Interviewer: The target is a PTS EIIA type-4 domain-containing protein from Bacillota: METPLHYSALIFDSCQDENDSFENLKHDIDLFNQDPNCTQIIVNCLSEWQLKLALSPQPKTMLVQMATHPYVALVNGLKAVTEENVMVVGLSTPIMESDKKSILDALRTYPALYKHNDLQGFDTRLLMFCLQHTIEQNIAIDSYLQAVSVYGDTPIITLP

The starting nanobody, numbered sequentially along its chain, is: EVQLVESGGGLVQPGGSLTLSCAASGSSTTPEVMAWYRQAPGKKRELVAGILVTGITVYMDSVKGRFTISRDNAKNSVYLQMNSLRAEDTAVYYCAATHRYGGVLRLDDRYWGQGTLVTVSS

All structures and binding effects here are computed, not measured.

Is it true that R to K at position 106 of the binder would leave binding unaffected?

Designer: Yes, predicted binding is essentially unaffected. This CDR3 residue rests against target M62 whether it is R or K. Both have a long hydrocarbon stem, which may be all that contact needs. The parent sequence keeps R106.

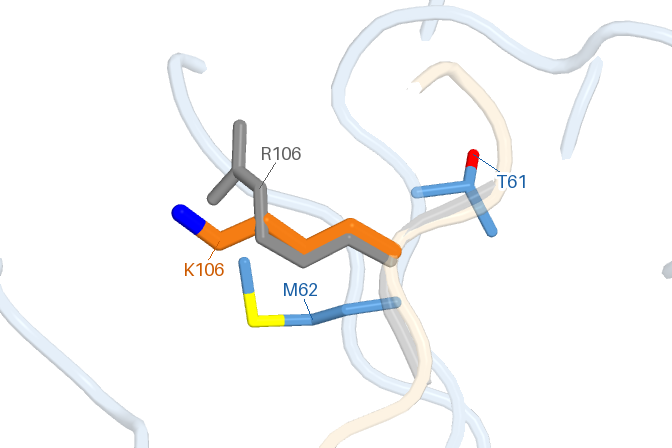
R to K at binder position 106 near target T61 and M62, with the old side chain gray, the new one orange and target residues blue. Only one of the repeated predictions is pictured each time, with dashes for its possible hydrogen bonds; only those that persist from model to model count as bonds in the text.

Interviewer: Is binding preserved in the variant with V to I at position 104?

Designer: Yes, it is predicted to be essentially preserved. V104 in CDR3 touches target M62. The larger I also reaches target V64, and binder I56 picks up target E48, but the extra contact brings no clear benefit, so V104 stays.

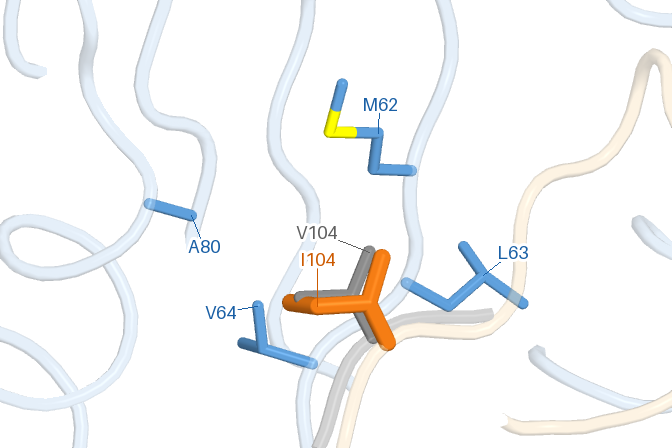
V to I at binder position 104, with target M62, L63, V64 and A80.

Interviewer: True or false: the variant with V to E at position 58 would outperform the parent sequence.

Designer: True, it is predicted to bind better. V58 in CDR2 lies against target L51 and L55. E keeps both contacts and adds target K52. Its stem may serve the leucines while its negative tip complements the lysine, though no salt bridge is modelled. E58 joins the parent sequence.

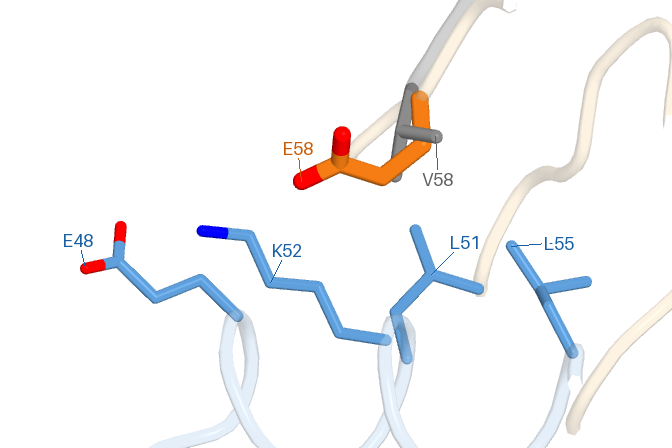
V to E at binder position 58, with target E48, L51, K52 and L55.

Interviewer: Could D to A at position 108 weaken the interaction?

Designer: Unlikely; it is expected to stay similar. D108 in CDR3 only grazes target Q58, while A settles against target P59. The acidic group seems to contribute little beside this loop. The edit is not kept.

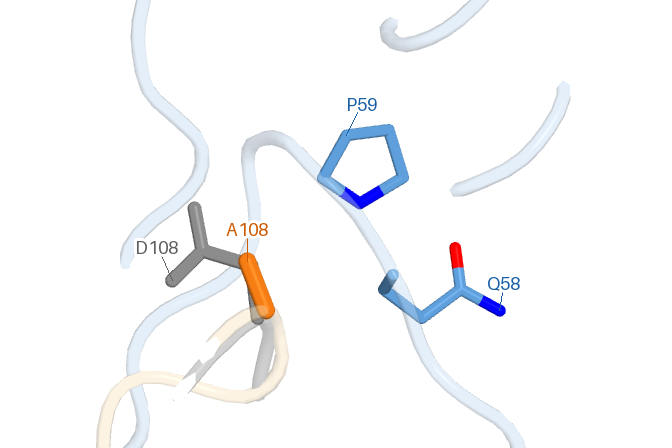
D to A at binder position 108, with target Q58 and P59.

Interviewer: If the parent sequence acquires G to K at position 50, which way would binding move?

Designer: Sharply downward, according to the prediction. G50 in CDR2 sits just within reach of target L51 and L55. The variant has no reliable modelled placement, so its contacts are unknown. A long, charged side chain plausibly cannot fit so close to those leucines. G50 stays.

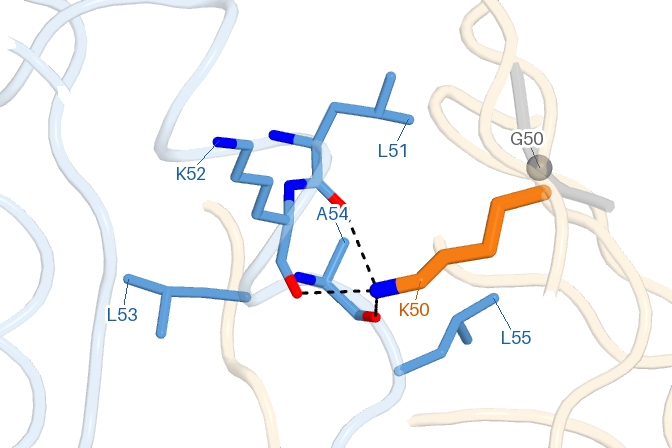
G to K at binder position 50, with target L51 through L55.

Interviewer: Predict the consequence of R to S at position 100 for target engagement.

Designer: Weaker engagement is expected. R100 in CDR3 hydrogen-bonds to target Q50 and the backbone of target L63, and it leans on target Q65. S makes no lasting contact, presumably because its hydroxyl falls short of those partners. R100 is retained.

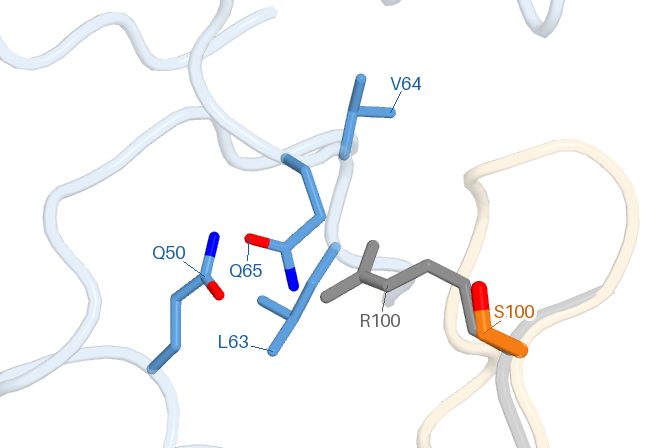
R to S at binder position 100, with target Q50, L63, V64 and Q65.

Interviewer: Is it true that L to V at position 107 would leave binding unaffected?

Designer: Yes, computed binding is about the same. L107 in CDR3 nestles among target L53, A54, Q58, T61 and L63. V gives up the packing with L53 and T61 but keeps the backbone hydrogen bond to T61. Binder R100 also gains a hydrogen bond to target Q65, which may offset the loss. L107 stays.

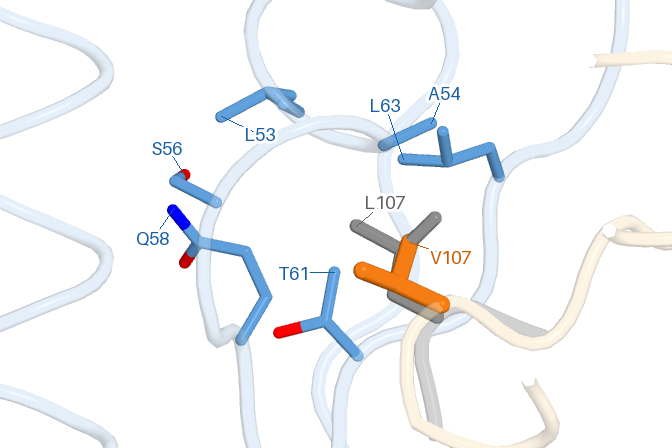
L to V at binder position 107, with target L53, A54, Q58, T61 and L63.

Interviewer: Is binding preserved with R to L at position 100?

Designer: No, predicted binding is reduced. L still touches target Q65, but its nonpolar side chain cannot make the hydrogen bonds to target Q50 and L63. Since both S and L lose those bonds and fare worse, R100 probably matters for placing hydrogen-bond donors at the end of a long arm. It remains in place.

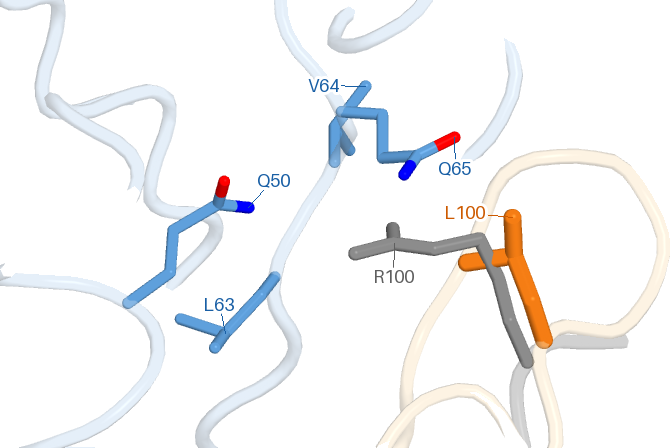
R to L at binder position 100, with target Q50, L63, V64 and Q65.

Interviewer: True or false: the variant with L to W at position 52 would outperform the parent sequence.

Designer: False, it is predicted to underperform. L52 in CDR2 meets S47 and L51 on the target helix, whereas W meets Q50 and L51. The broad, rigid ring may fit the helix less comfortably, though that swap of contacts does not itself explain the drop. L52 stays.

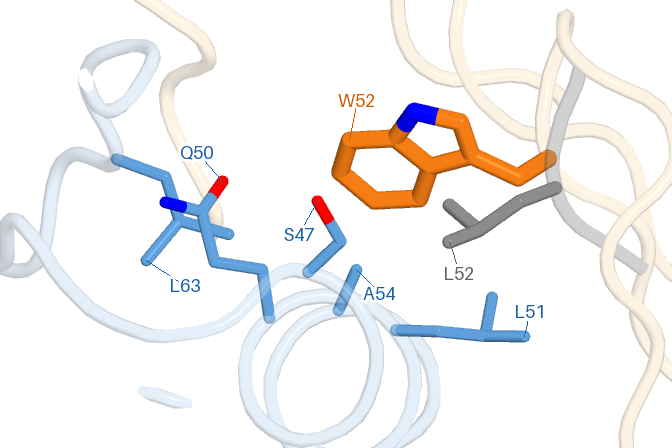
L to W at binder position 52, with target S47, Q50, L51, A54 and L63.

Interviewer: Could L to M at position 105 weaken the interaction?

Designer: Unlikely; it is expected to strengthen it. L105 in CDR3 lies against target L63, and their backbones share a hydrogen bond. M preserves both features and also reaches target A54, although binder L52 loses touch with target L51. An unbranched, flexible side chain may fit better between the target's helix and strand. M105 is carried forward.

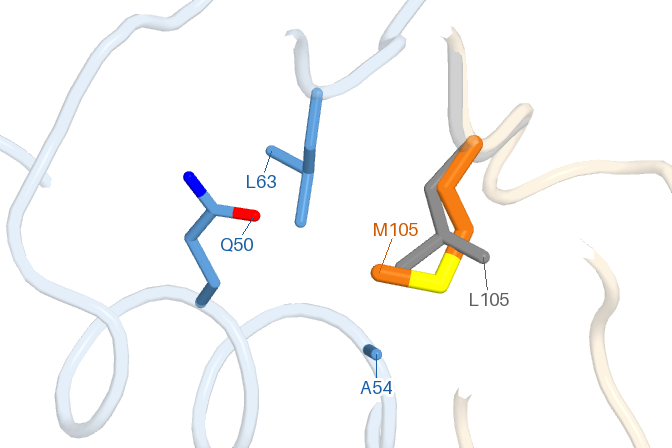
L to M at binder position 105, with target Q50, A54 and L63.

Interviewer: Suppose this new parent sequence acquires D to A at position 108. Which way would binding move?

Designer: Probably nowhere; the prediction is flat again. D108 brushes target Q58 and T61, and A brushes Q58 and P59. Contact with target A54 passes from binder M105 to V33. Position 108 looks peripheral in both backgrounds, and D108 stays.

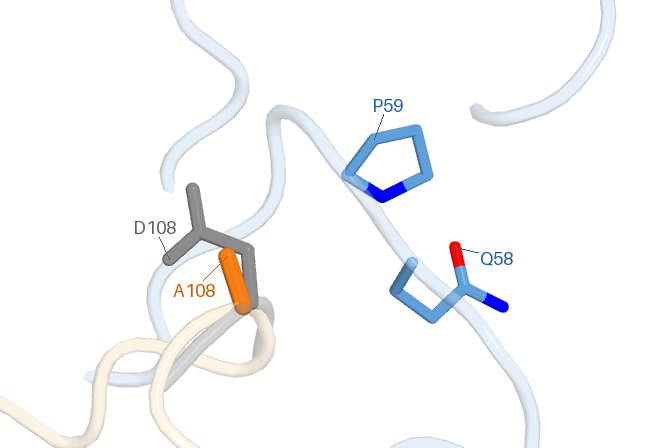
D to A at binder position 108, with target Q58 and P59.

Interviewer: What would H to Y at position 99 do to target engagement?

Designer: No real change is predicted. Neither H nor Y holds a persistent contact with the target from this CDR3 position, so the larger ring apparently has nothing to add. The parent sequence keeps H99.

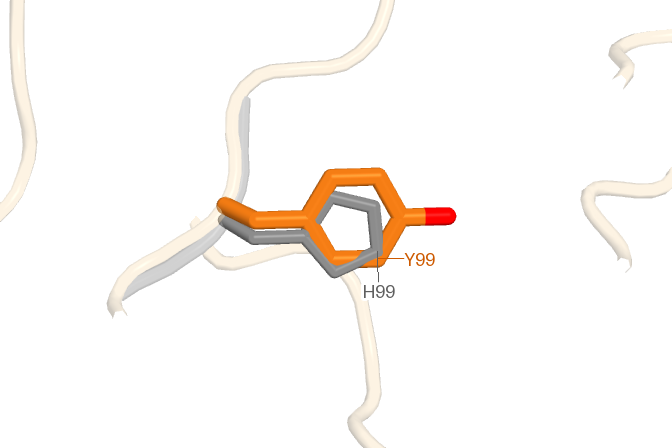
H to Y at binder position 99, with no target residue near enough to be drawn.

Interviewer: Is it true that L to F at position 107 would leave binding unaffected?

Designer: Yes, essentially unaffected in the prediction. F keeps target A54, T61 and L63, trades L53 and Q58 for P57, and loses the backbone bond to T61. Elsewhere, binder R110 loses its bond to target A54, while binder L52 regains target L51. The site seems to accept hydrophobic side chains of several sizes. L107 stays.

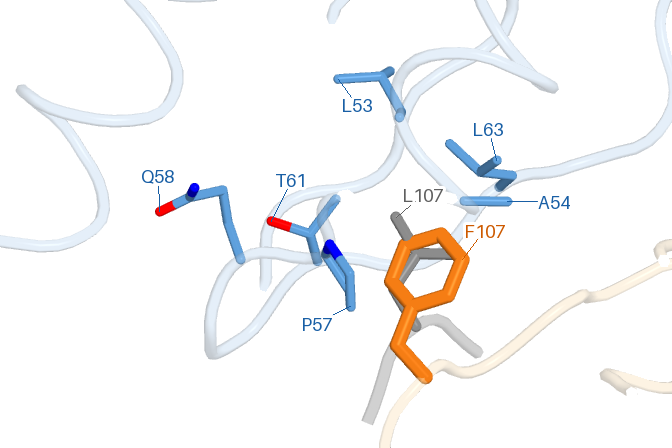
L to F at binder position 107, with target L53, A54, P57, Q58, T61 and L63.

Interviewer: Is binding preserved in the variant with E to D at position 58?

Designer: Yes, modelled binding holds about level. The shorter D still touches target L51 and forms a salt bridge with K52, but no longer reaches L55. Binder V33 gains target A54, and binder R100 loses target Q65. These gains and losses may cancel, and E58 is retained.

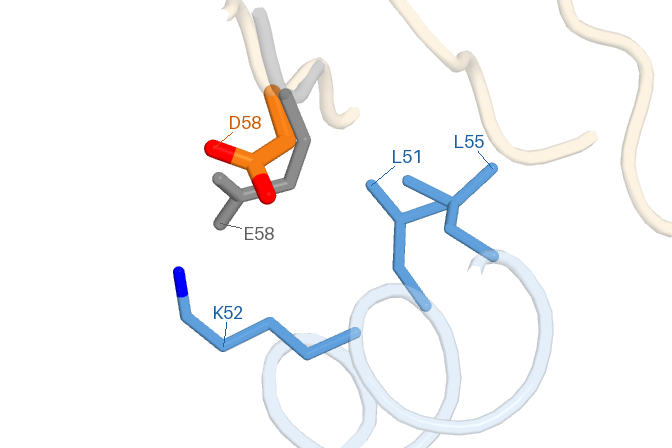
E to D at binder position 58, with target L51, K52 and L55.

Interviewer: True or false: the variant with G to D at position 50 would outperform the parent sequence.

Designer: False, it is predicted to underperform by a wide margin. G50 skims target L51 and L55, but with D the complex cannot be modelled with confidence. Opposite charges both do badly here, which suggests crowding or the cost of burying any charge beside the leucines. G50 stays.

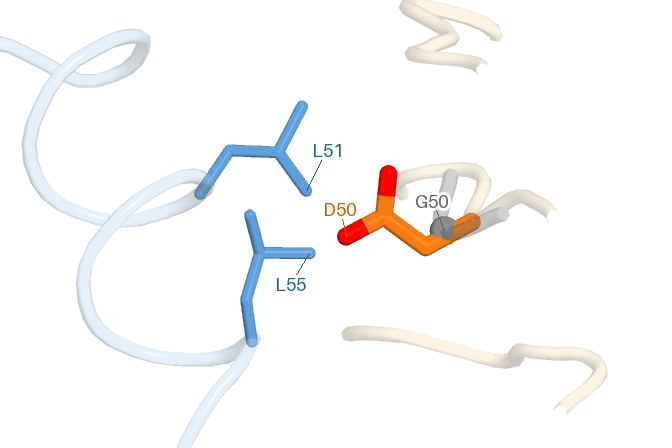
G to D at binder position 50, with target L51 and L55.

Interviewer: Could E to V at position 58 weaken the interaction?

Designer: Unlikely; predicted binding stays similar. V keeps target L51 but loses K52 and L55. Meanwhile, binder V33 gains target A54 and binder R110 gains target L55, possibly compensating. This reverses an earlier favorable edit at no clear cost, so the advantage of E may depend on the background, which now includes M105. E58 stays.

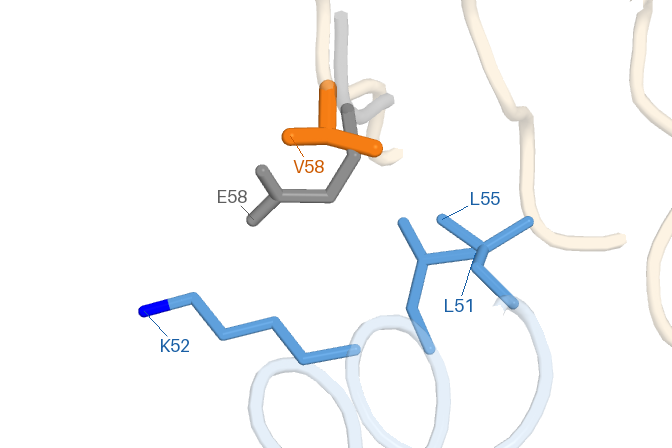
E to V at binder position 58, with target L51, K52 and L55.

Interviewer: If the parent sequence acquires R to H at position 110, where would binding go?

Designer: It is expected to stay flat. R110 in CDR3 hydrogen-bonds to the backbone of target A54 and S56, while H makes only glancing contact with A54 and P57. Binder V33 gains target A54. The lost bonds may be worth little if water can replace them. R110 is kept.

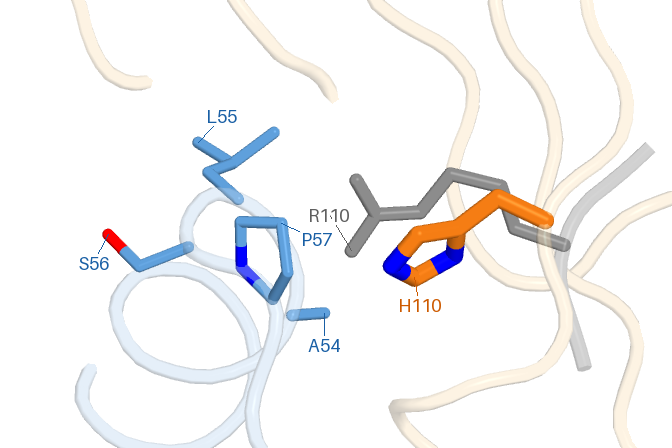
R to H at binder position 110, with target A54, L55, S56 and P57.

Interviewer: Predict the consequence of A to L at position 35 for target engagement.

Designer: Computed engagement is about the same. A35 in CDR1 scarcely reaches target L55, whereas L sits against it. Binder V33 shifts from target L51 to A54, binder L52 regains L51, and binder M105 loses A54. The packing seems to be redistributed without a net gain, so A35 stays.

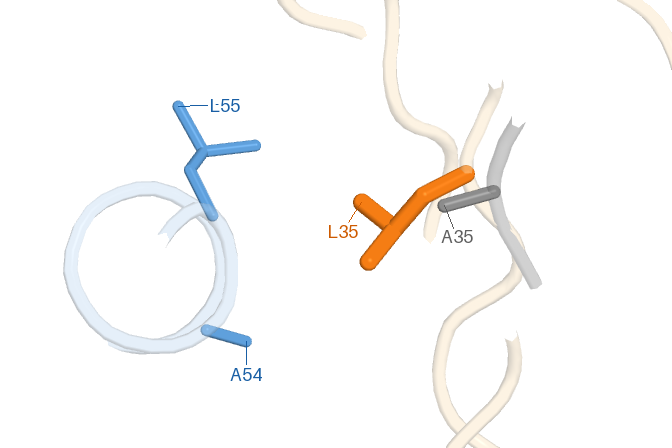
A to L at binder position 35, with target A54 and L55.

Interviewer: Which design is best overall?

Designer: The one with V to E at position 58 and L to M at position 105. It is predicted to bind far better than the start, and its interface is modelled with confidence.

Its sequence is: EVQLVESGGGLVQPGGSLTLSCAASGSSTTPEVMAWYRQAPGKKRELVAGILVTGITEYMDSVKGRFTISRDNAKNSVYLQMNSLRAEDTAVYYCAATHRYGGVMRLDDRYWGQGTLVTVSS

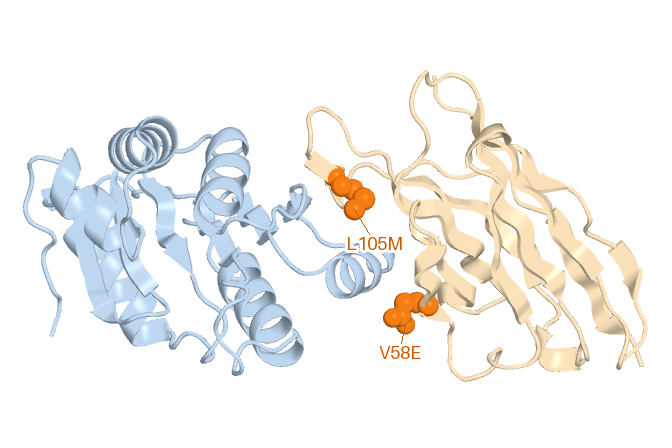
The final complex, with the target pale blue, the binder pale orange and the edited side chains, E58 and M105, as orange spheres.

Interviewer: What does this target want from a binder?

Designer: The predictions favor covering the nonpolar helix face at target L51, A54 and L55 while CDR3 pairs with the neighboring strand. Binder G103, M105 and L107 make backbone hydrogen bonds to target Q65, L63 and T61, respectively. Framework Y37 and L47 also engage target L55, though no variant tests them.

On the binder, the strongest preference is for G at position 50, where either charge is very costly and small neutral residues are untested. Position 100 favors the long, hydrogen-bonding R over S or L, position 52 favors L over bulky W, and position 105 favors flexible M over L. An acidic residue at position 58 suits target K52, although V does about as well once M105 is present. Position 107 accepts hydrophobic L, V or F.

The edits tried at binder positions 35, 99, 104, 106, 108 and 110 barely move predicted binding, even when they add contacts. Above all, the predictions favor keeping charge away from position 50, avoiding a large ring at position 52 and preserving the hydrogen bonds of R100.